Fitting a minibinder to a Clostridioides DUF4116 domain-containing protein

How should a binder cover a surface where aromatic rings lie among charged side chains? Burying a ring is usually favorable, but burying a hydroxyl or a charge strips it of water, a cost that some new interaction must repay. This site on a DUF4116 domain-containing protein from Clostridioides poses that problem, with tyrosines and phenylalanines alongside lysines, aspartates and glutamates.

The target sequence is: MQHEINLKRVSENGLYLKEVKEQTEDICLESVRQNGVYLYFVKNQTDDICREALKSNASAIYFIDSKKIDEYIEKFNIRELKATDTNKGVIAVKENGEWLFSLDCQKNISKDEFIDMIYNMDNVNKQIYTDFIENLG

The starting design, a helical minibinder of 75 residues, is: MEELRESLESYGFVPEAQELMQELLDYVEENGEAEPFMEDNRERFDEVYDGMSDDDEMTLKFLSLLAEILRYLRQ

Co-folded model of the target and the binder:
């Protein structure tokens, strides 16, 4: 059955979603759980698909329908450090009592991994990122 | 803007994808928005994604740059 074939292929590689003509919700969920930015290829975004995408990669927020972005930020307790001339943007999402972070559209990483990434940046805007972390509460 | 153009050149996209993203960046710089360009050029975007169908890493780089452009527009 084509549905079973599509689901198996997407489970092996979430990017296969871009080849699926009939996207059922379970196929989309399987894809975005692997990497939330695959939300880009989802033709019909449901709340469940968007929630699962944000759990795997908070930068998926940029691929959510522009009319709904503010709603999802509030609904899912998402925090954003907006990009400026002096810093890159960061999206944070709270999952299971733990803040996870997406920088440069990378999959969510832990607070400790994010701090290590900041440490390895060139000597620019480190305080902005540490302030962002402290203000999450 | 300079960082986005540098990223575009460093990723090594095939000529069609490179050109499409370059045009998007030019449009964004002049108009402060992306959606009209993306809607008007939907068929080109589809052709680019089809051309990358067996290169997962390049597809992810293209999506990452697109997300960076959308983030740039949100300020």
């Amino acid at each position: 059955m084509q549905h079973e074939i599509n689901l198996k292929r997407v489970s092996e590689n979430g990017l296969y979603l871009k080849e699926v003509k009939e996207q059922t919700e379970d196929i989309c969920l399987e894809s975005v759980r692997q990497n939330g930015v695959y939300l880009y290829f989802v033709k019909n975004q449901t709340d469940d698909i968007c929630r699962e995408a944000l759990k795997s990669n908070a930068s998926a927020i940029y691929f959510i329908d522009s009319k709904k972005i503010d709603e999802y930020i509030e609904k899912f307790n998402i925090r954003e450090l907006k990009a400026t001339d002096t810093n890159k943007g960061v999206i944070a999402v709270k999952e299971n009592g733990e803040w996870l972070f997406s920088l440069d559209c990378q999959k969510n990483i832990s607070k400790d991994e994010f701090i290590d990434m900041i440490y390895n940046m060139d000597n620019v805007n480190k305080q902005i990122y540490t302030d962002f972390i402290e203000n999450l509460g | 803007m300079e960082e986005l153009r540098e990223s575009l050149e460093s990723y090594g996209f095939v000529p069609e994808a490179q050109e499409l993203m370059q045009e998007l960046l030019d449009y964004v710089e002049e108009n402060g928005e992306a959606e009209p360009f993306m809607e008007d050029n939907r068929e080109r975007f589809d052709e680019v994604y089809d051309g990358m169908s067996d290169d997962d890493e390049m597809t992810l780089k293209f999506l990452s740059l697109l997300a960076e452009i959308l983030r740039y527009l949100r300020q």

All structures and binding outcomes here are computed predictions, not measurements. Each mutant is made from the best design so far, called the incumbent, and is compared with it.

Q: Suppose someone swaps in Tyr49Phe. Would that be an upgrade for binding?

A: Yes, a large predicted upgrade, and this mutant becomes the incumbent. In the binder's third helix, Tyr49 rests against target Tyr40 and Phe41 and hydrogen bonds to Tyr40. Phenylalanine gives up the bond but keeps both ring contacts, while binder Leu63 picks up target Val37. The hydroxyl may cost more to bury than its bond returns.

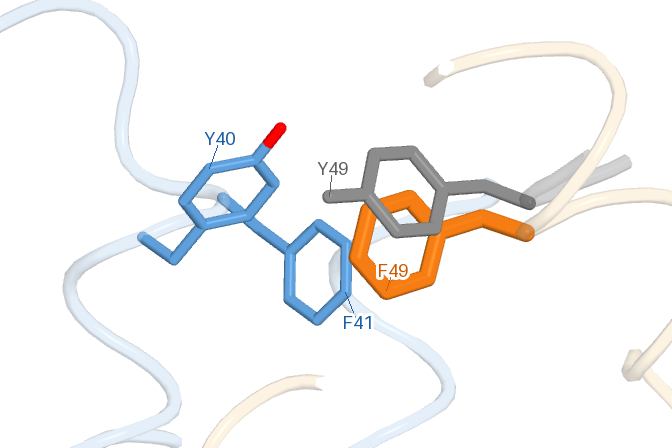
Tyr49Phe beside target Tyr40 and Phe41, with the old side chain gray, the new one orange and target residues blue. Only one of the repeated predictions is pictured each time, with dashes for its possible hydrogen bonds; the discussion ignores those that don't recur across predictions.

Q: Is Thr59Leu tolerated without loss of affinity?

A: No, predicted affinity falls, so threonine stays. Either side chain at this position in the fourth helix touches target Leu15, and binder Arg74 even gains a backbone hydrogen bond with target Lys82. The contacts do not explain the loss.

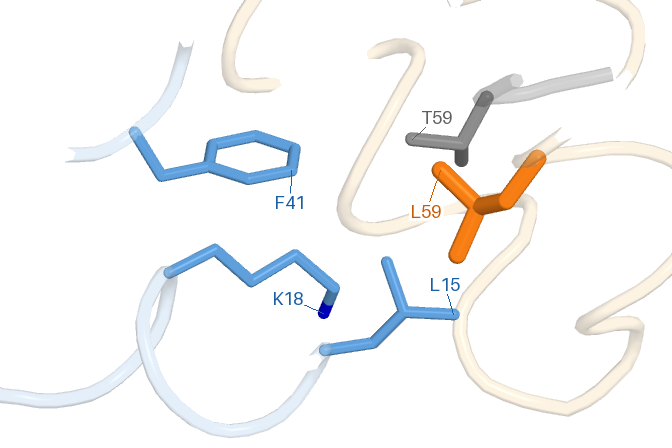
Thr59Leu with target Leu15, Lys18 and Phe41.

Q: Could you please tell me whether Leu70Glu/Arg74Glu loses or gains affinity relative to the incumbent?

A: It loses a great deal of predicted affinity and is set aside. Late in the fourth helix, Leu70 touches target Tyr62 and Phe63, whereas glutamate keeps only Tyr62. Binder Arg74 lies against target Tyr62 and Ile69 and forms a salt bridge with Asp70; its replacement retains Tyr62 but sits near the negative target Glu80. Repulsion is a plausible contributor, though the changes cannot be separated.

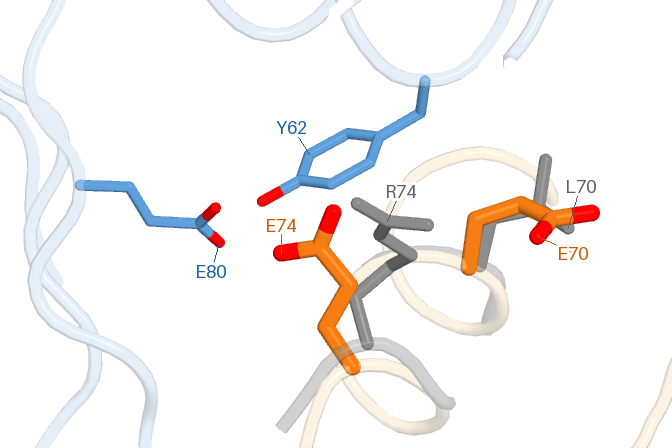
Leu70Glu/Arg74Glu near target Tyr62 and Glu80, with the old binder overlaid on the new pose.

Q: Would swapping in Leu63Met/Leu70Gln be an upgrade for binding?

A: No, a predicted downgrade, and neither change is kept. Midway along the fourth helix, Leu63 meets target Val37, Tyr38, Tyr40 and Phe41, and methionine loses Tyr40. Binder Gln70 keeps target Tyr62 but lets go of Phe63. Flexible methionine may fit the rings less snugly than leucine, but either change could be responsible.

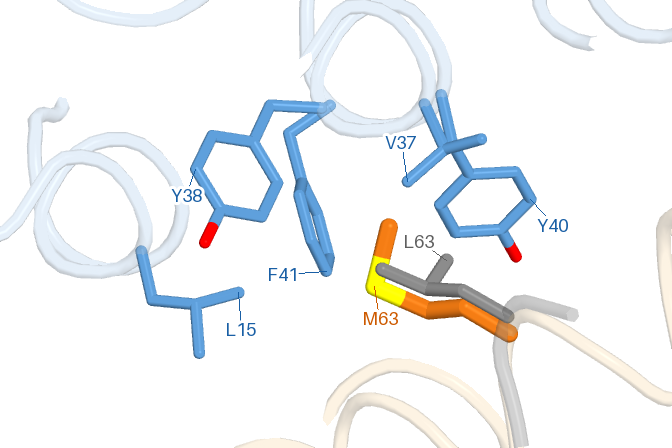
Leu63Met among target Leu15, Val37, Tyr38, Tyr40 and Phe41.

Q: Can the binder take Ser53Glu/Ala67Pro without losing affinity?

A: No, modelled affinity drops, and the incumbent stands. The binder's loop residue Ser53 grazes target Lys18 and Glu19, and glutamate puts a like charge near Glu19. In the fourth helix, Ala67 touches target Phe63 and Cys105, while proline touches Tyr62 and Phe63. Binder Leu63 gains target Phe63, and binder Leu60 loses target Tyr38. Repulsion could matter, as could proline's disruption of helical hydrogen bonding.

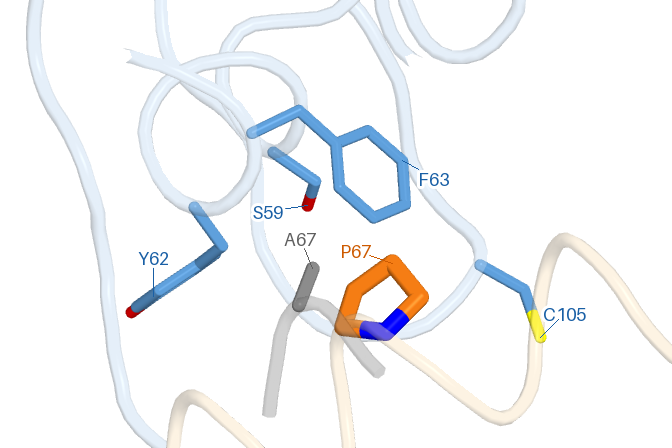
Ala67Pro with target Ser59, Tyr62, Phe63 and Cys105.

Q: Would you kindly say whether Leu70Met/Arg71Val gains or loses affinity?

A: It loses heavily in the prediction and is dropped. Where Leu70 rests on target Tyr62 and Phe63, methionine only brushes Tyr62. Its binder neighbor Arg71 reaches target Tyr62 and Glu80, but valine reaches just Tyr62, which binder Ala67 now also touches. Removing a positive side chain from beside Glu80 may hurt, although this pair does not isolate that effect.

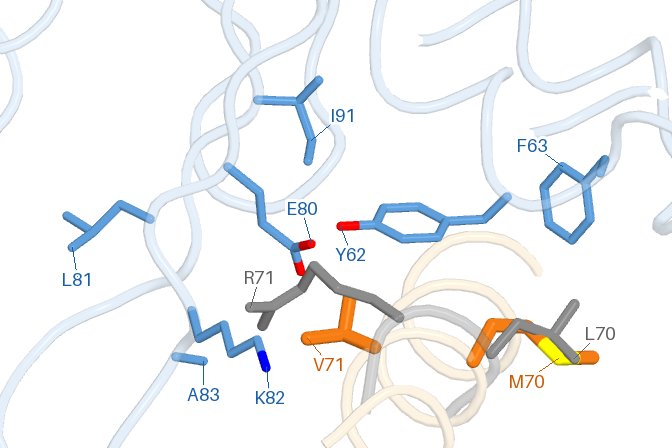
Leu70Met/Arg71Val with target residues including Tyr62, Phe63 and Glu80.

Q: Suppose the changes are Ser7Leu/Leu70Lys. Is that an upgrade?

A: Yes, predicted binding improves, and both pass into the new incumbent. Position 7, in the first helix, has no lasting contact with the target before or after. Lys70 keeps target Tyr62 and gives up Phe63, so that contact appears dispensable here. Binder Glu68 gains target Cys105, while binder Leu63 loses target Val37. Lysine may suit the acidic surroundings, or Leu7 may steady the binder's fold; neither can take sole credit.

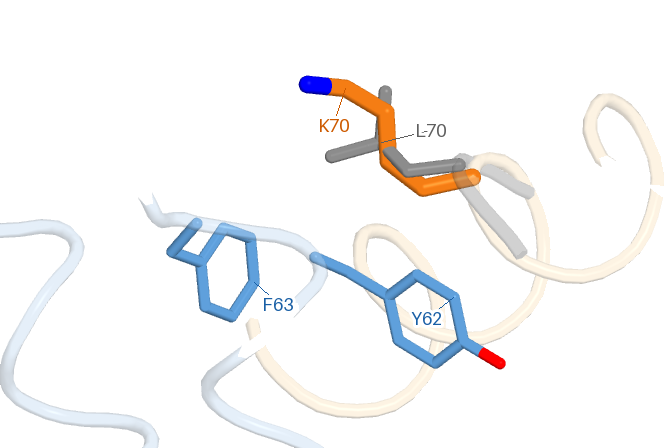
Leu70Lys beside target Tyr62 and Phe63.

Q: Is Leu63Phe tolerated with no cost in affinity?

A: No, computed affinity is lost, so leucine stays. Leucine touches target Tyr40 and Phe41, and the new ring adds target Val37, Tyr38 and Phe63. Binder Phe49 reaches target Lys18, and binder Asp50 and Arg71 form salt bridges with target Lys18 and Glu80, respectively. However, binder Asp56 loses its hydrogen bond to target Asn13 and its contact with Leu15, and binder Leu60 leaves target Tyr38. The bulkier ring may gain its contacts by unseating the earlier part of the helix.

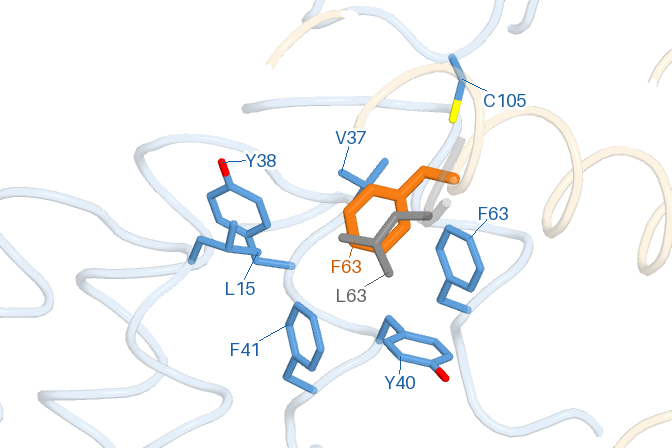
Leu63Phe amid target residues including Val37, Tyr38, Tyr40, Phe41 and Phe63.

Q: I'd be grateful to know: does Arg74Lys lose or gain affinity?

A: It loses predicted affinity, and arginine remains. Arg74 lies against target Tyr62, whereas lysine only skims Tyr62 and Glu80. Since the charge is the same, arginine's reach and flat guanidinium group probably matter too.

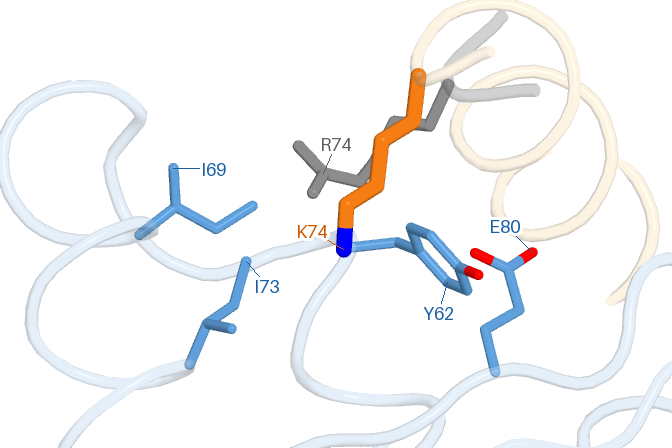
Arg74Lys with target Tyr62, Ile69, Ile73 and Glu80.

Q: If someone introduces Arg42Val, is binding upgraded?

A: No, the prediction is more of a wash, and the incumbent is unchanged. Arg42, in the third helix, hydrogen bonds to target Tyr40, while valine makes no consistent contact. That bond seems to add little overall.

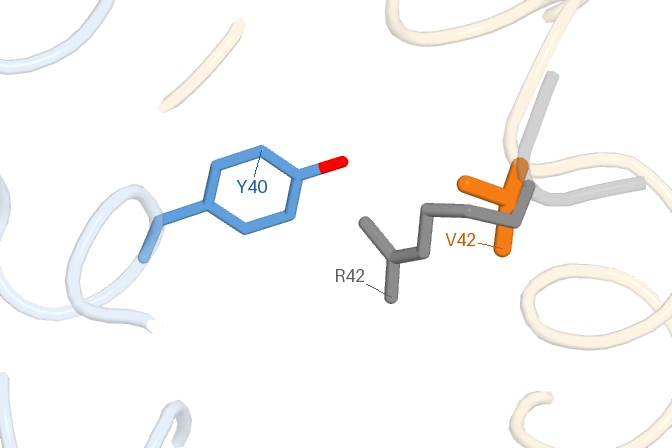
Arg42Val with target Tyr40.

Q: Is Leu66Trp accommodated without loss of affinity?

A: No, predicted affinity falls sharply, and leucine is retained. Both side chains reach from the fourth helix to target Tyr40 and Phe63, and the only contact lost is between binder Glu68 and target Cys105. That hardly explains so large a drop, though tryptophan may be too bulky to sit well here.

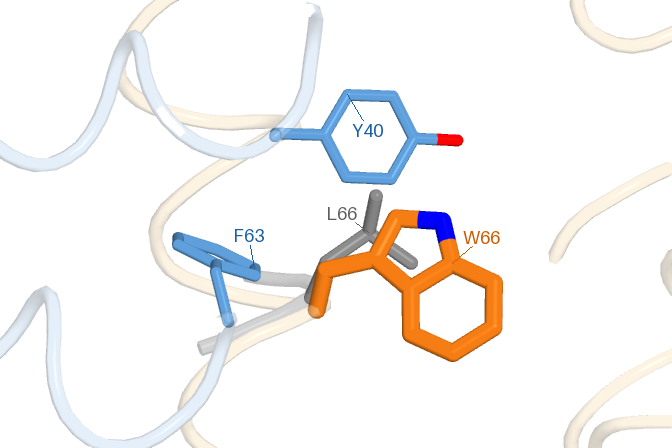
Leu66Trp beside target Tyr40 and Phe63.

Q: Could you tell me whether Ala67Ile loses or gains affinity against the incumbent?

A: It gains predicted affinity and becomes the incumbent. Isoleucine keeps alanine's contacts with target Phe63 and Cys105 and extends to Val37, Ser59 and Tyr62, suggesting that it fills space a methyl group leaves empty. Binder Leu63 gains target Phe63, binder Ser64 replaces Glu68 against target Cys105, and binder Arg71 forms a salt bridge with target Glu80. Binder Leu60 loses target Tyr38.

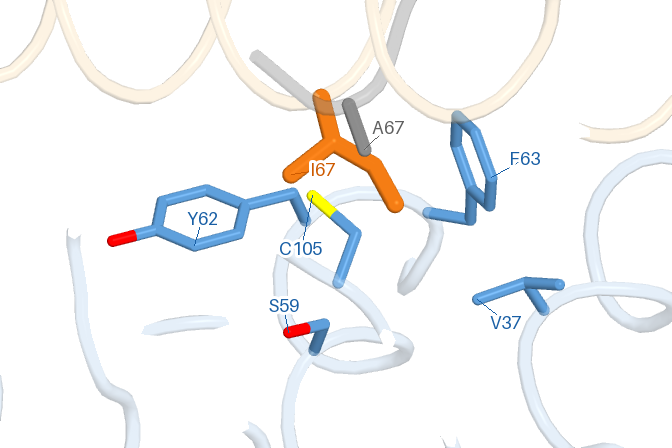
Ala67Ile among target Val37, Ser59, Tyr62, Phe63 and Cys105.

Q: Suppose someone swaps in Phe49Tyr/Asp56Trp. Would binding be upgraded?

A: No, this is a large predicted downgrade, and both changes are discarded. Tyr49 keeps the ring contacts and adds a hydrogen bond to target Tyr40 and a backbone one with Lys18. Early in the fourth helix, Trp56 touches target Asn13 and Leu15 but lacks aspartate's hydrogen bond to Asn13. Binder Thr59 gains target Phe41, and binder Ser64 loses target Cys105. The earlier comparison at position 49 implicates tyrosine, leaving tryptophan's share unknown.

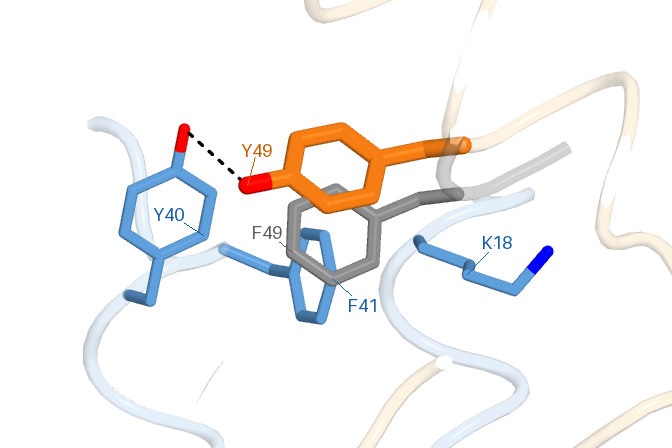
Phe49Tyr with target Lys18, Tyr40 and Phe41.

Q: Is Ile67Tyr/Lys70Trp tolerated without loss of affinity?

A: No, much of the computed affinity is lost, and the incumbent holds. Tyr67 trades target Val37 for Ile91, while binder Trp70 adds target Phe63 to Tyr62. Binder Glu35 gains a hydrogen bond to target Ser66, but binder Leu63 and Ser64 lose target Phe63 and Cys105, respectively. Together, the large rings may crowd this face of the helix.

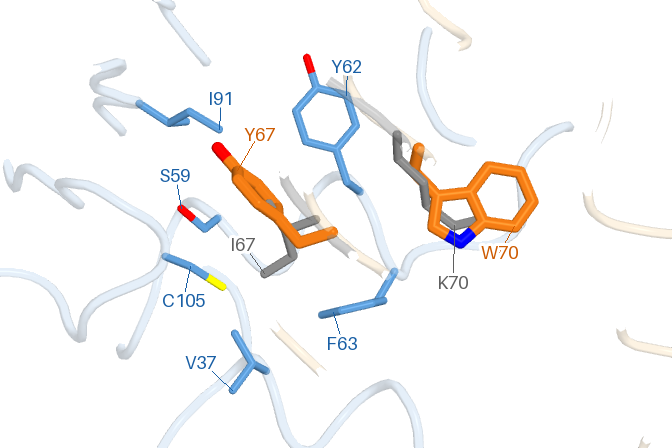
Ile67Tyr/Lys70Trp with target Val37, Ser59, Tyr62, Phe63, Ile91 and Cys105.

Q: May I ask whether Leu63Glu gains or loses affinity?

A: It suffers a large predicted loss and is not kept. Leucine lies among target Tyr40, Phe41 and Phe63, whereas glutamate touches Val37 and Phe63. The salt bridges from binder Arg71 and Arg74 disappear, as does binder Ser64's contact with target Cys105. Placing an unpaired charge among aromatic rings is the likely cost.

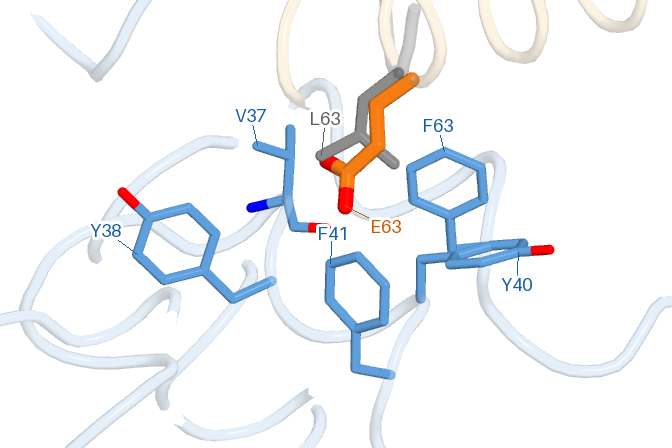
Leu63Glu among target Val37, Tyr38, Tyr40, Phe41 and Phe63.

Q: Would Ser53Glu on its own be an upgrade?

A: No, predicted binding is about the same, so serine stays. Serine grazes target Lys18 and Glu19, and glutamate grazes only Lys18. This points toward proline as the trouble in Ser53Glu/Ala67Pro, although the incumbent has changed since then.

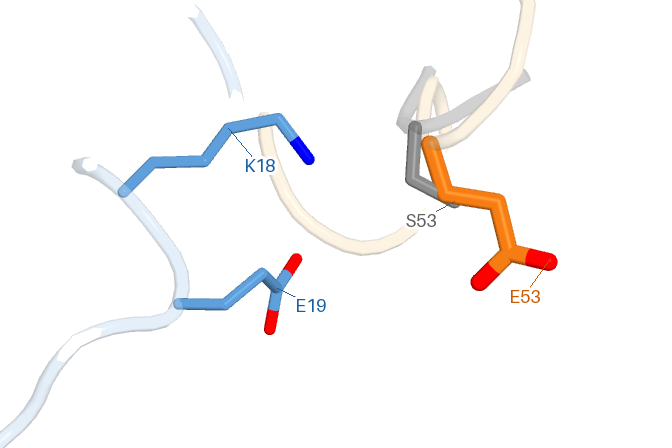
Ser53Glu near target Lys18 and Glu19.

Q: Can Phe49Arg/Arg74Val be made without sacrificing affinity?

A: No, modelled affinity declines, and neither change carries forward. Arg49 keeps target Phe41 but loses Tyr40. Binder Val74 gives up target Tyr62, Ile69 and the salt bridge to Asp70. The binder also shifts: its Thr59 moves from target Leu15 to Lys18 and Phe41, and its Leu60 takes over Leu15. Lost contacts at either changed position could explain the decline.

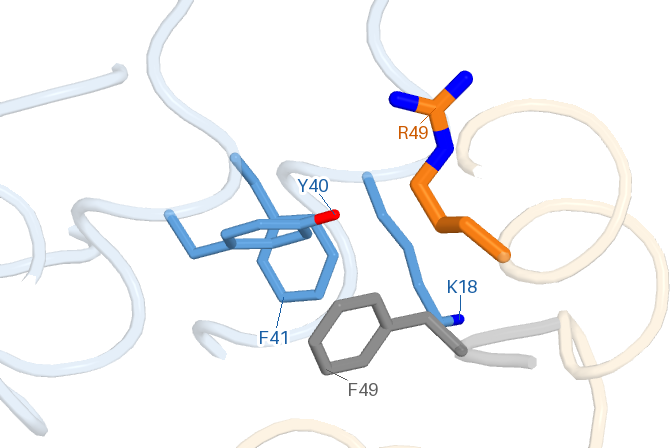
Phe49Arg with target Lys18, Tyr40 and Phe41.

Q: Would you please tell me whether Gln75Trp loses or gains affinity?

A: It loses predicted affinity, so glutamine remains. At the binder's C-terminus, Gln75 leans on target Lys82, while tryptophan hydrogen bonds to target Glu80 instead. The contacts alone do not show why this trade is unfavorable.

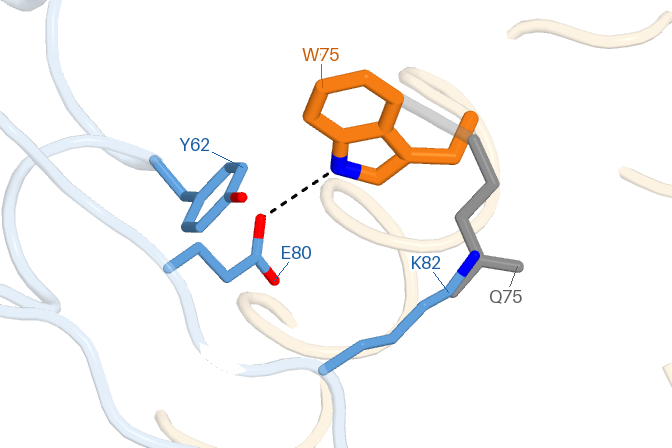
Gln75Trp with target Tyr62, Glu80 and Lys82.

Q: Suppose someone swaps in Ser64Val. Would that be an upgrade?

A: No, it is a wash in the prediction, and the incumbent stays. Both small side chains touch target Cys105 from the fourth helix, so the hydroxyl appears to matter little.

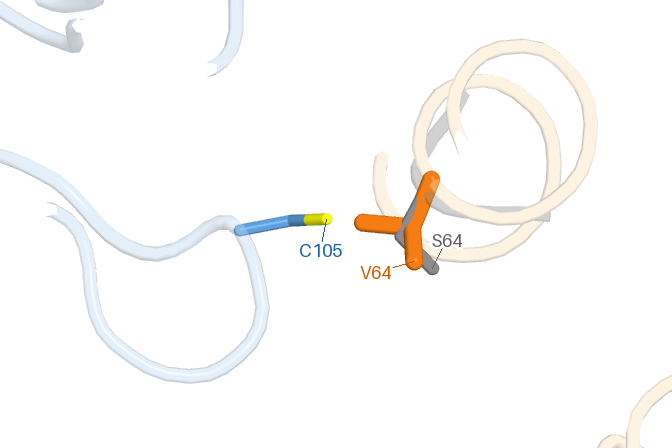
Ser64Val beside target Cys105.

The best design in the series carries Ser7Leu/Tyr49Phe/Ala67Ile/Leu70Lys. It is predicted to bind far better than the starting design, and its interface is modelled with confidence.

Its sequence is: MEELRELLESYGFVPEAQELMQELLDYVEENGEAEPFMEDNRERFDEVFDGMSDDDEMTLKFLSLLIEIKRYLRQ

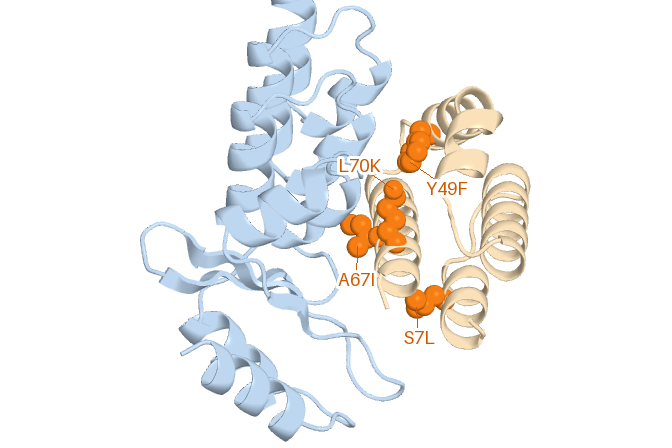
The whole final complex, with the target pale blue, the binder pale orange and the side chains of Ser7Leu/Tyr49Phe/Ala67Ile/Leu70Lys as orange spheres.

What does this target want from a binder? The predictions favor a nonpolar center of carefully matched size. Binder Phe49 covers target Tyr40 and Phe41 and does much better without a hydroxyl. Binder Leu63 and Leu66 lie against the target's rings, and the branched Ile67 reaches target Val37, Ser59, Tyr62, Phe63 and Cys105. Phenylalanine at 49 and isoleucine at 67 have the clearest support, since each improves predicted binding as a lone change.

Toward the end of the fourth helix, the predictions favor long, positive side chains. Binder Lys70, Arg71 and Arg74 all rest on target Tyr62, and the arginines pair with target Glu80 and Asp70, respectively. Arginine is preferred to lysine at 74, while the evidence at 70 and 71 comes only from paired changes. At the margins, the favored design keeps Asp56, Thr59 and Gln75, whereas binder positions 42, 53 and 64 are indifferent to the single changes tried.

The predictions argue against a negative charge at binder position 63, aromatic bulk at 63 or 66 and, less directly, acids at 70 and 74, proline at 67, or large rings at 67 and 70 together. They favor a side chain that fits its place over one that merely adds contacts or a hydrogen bond.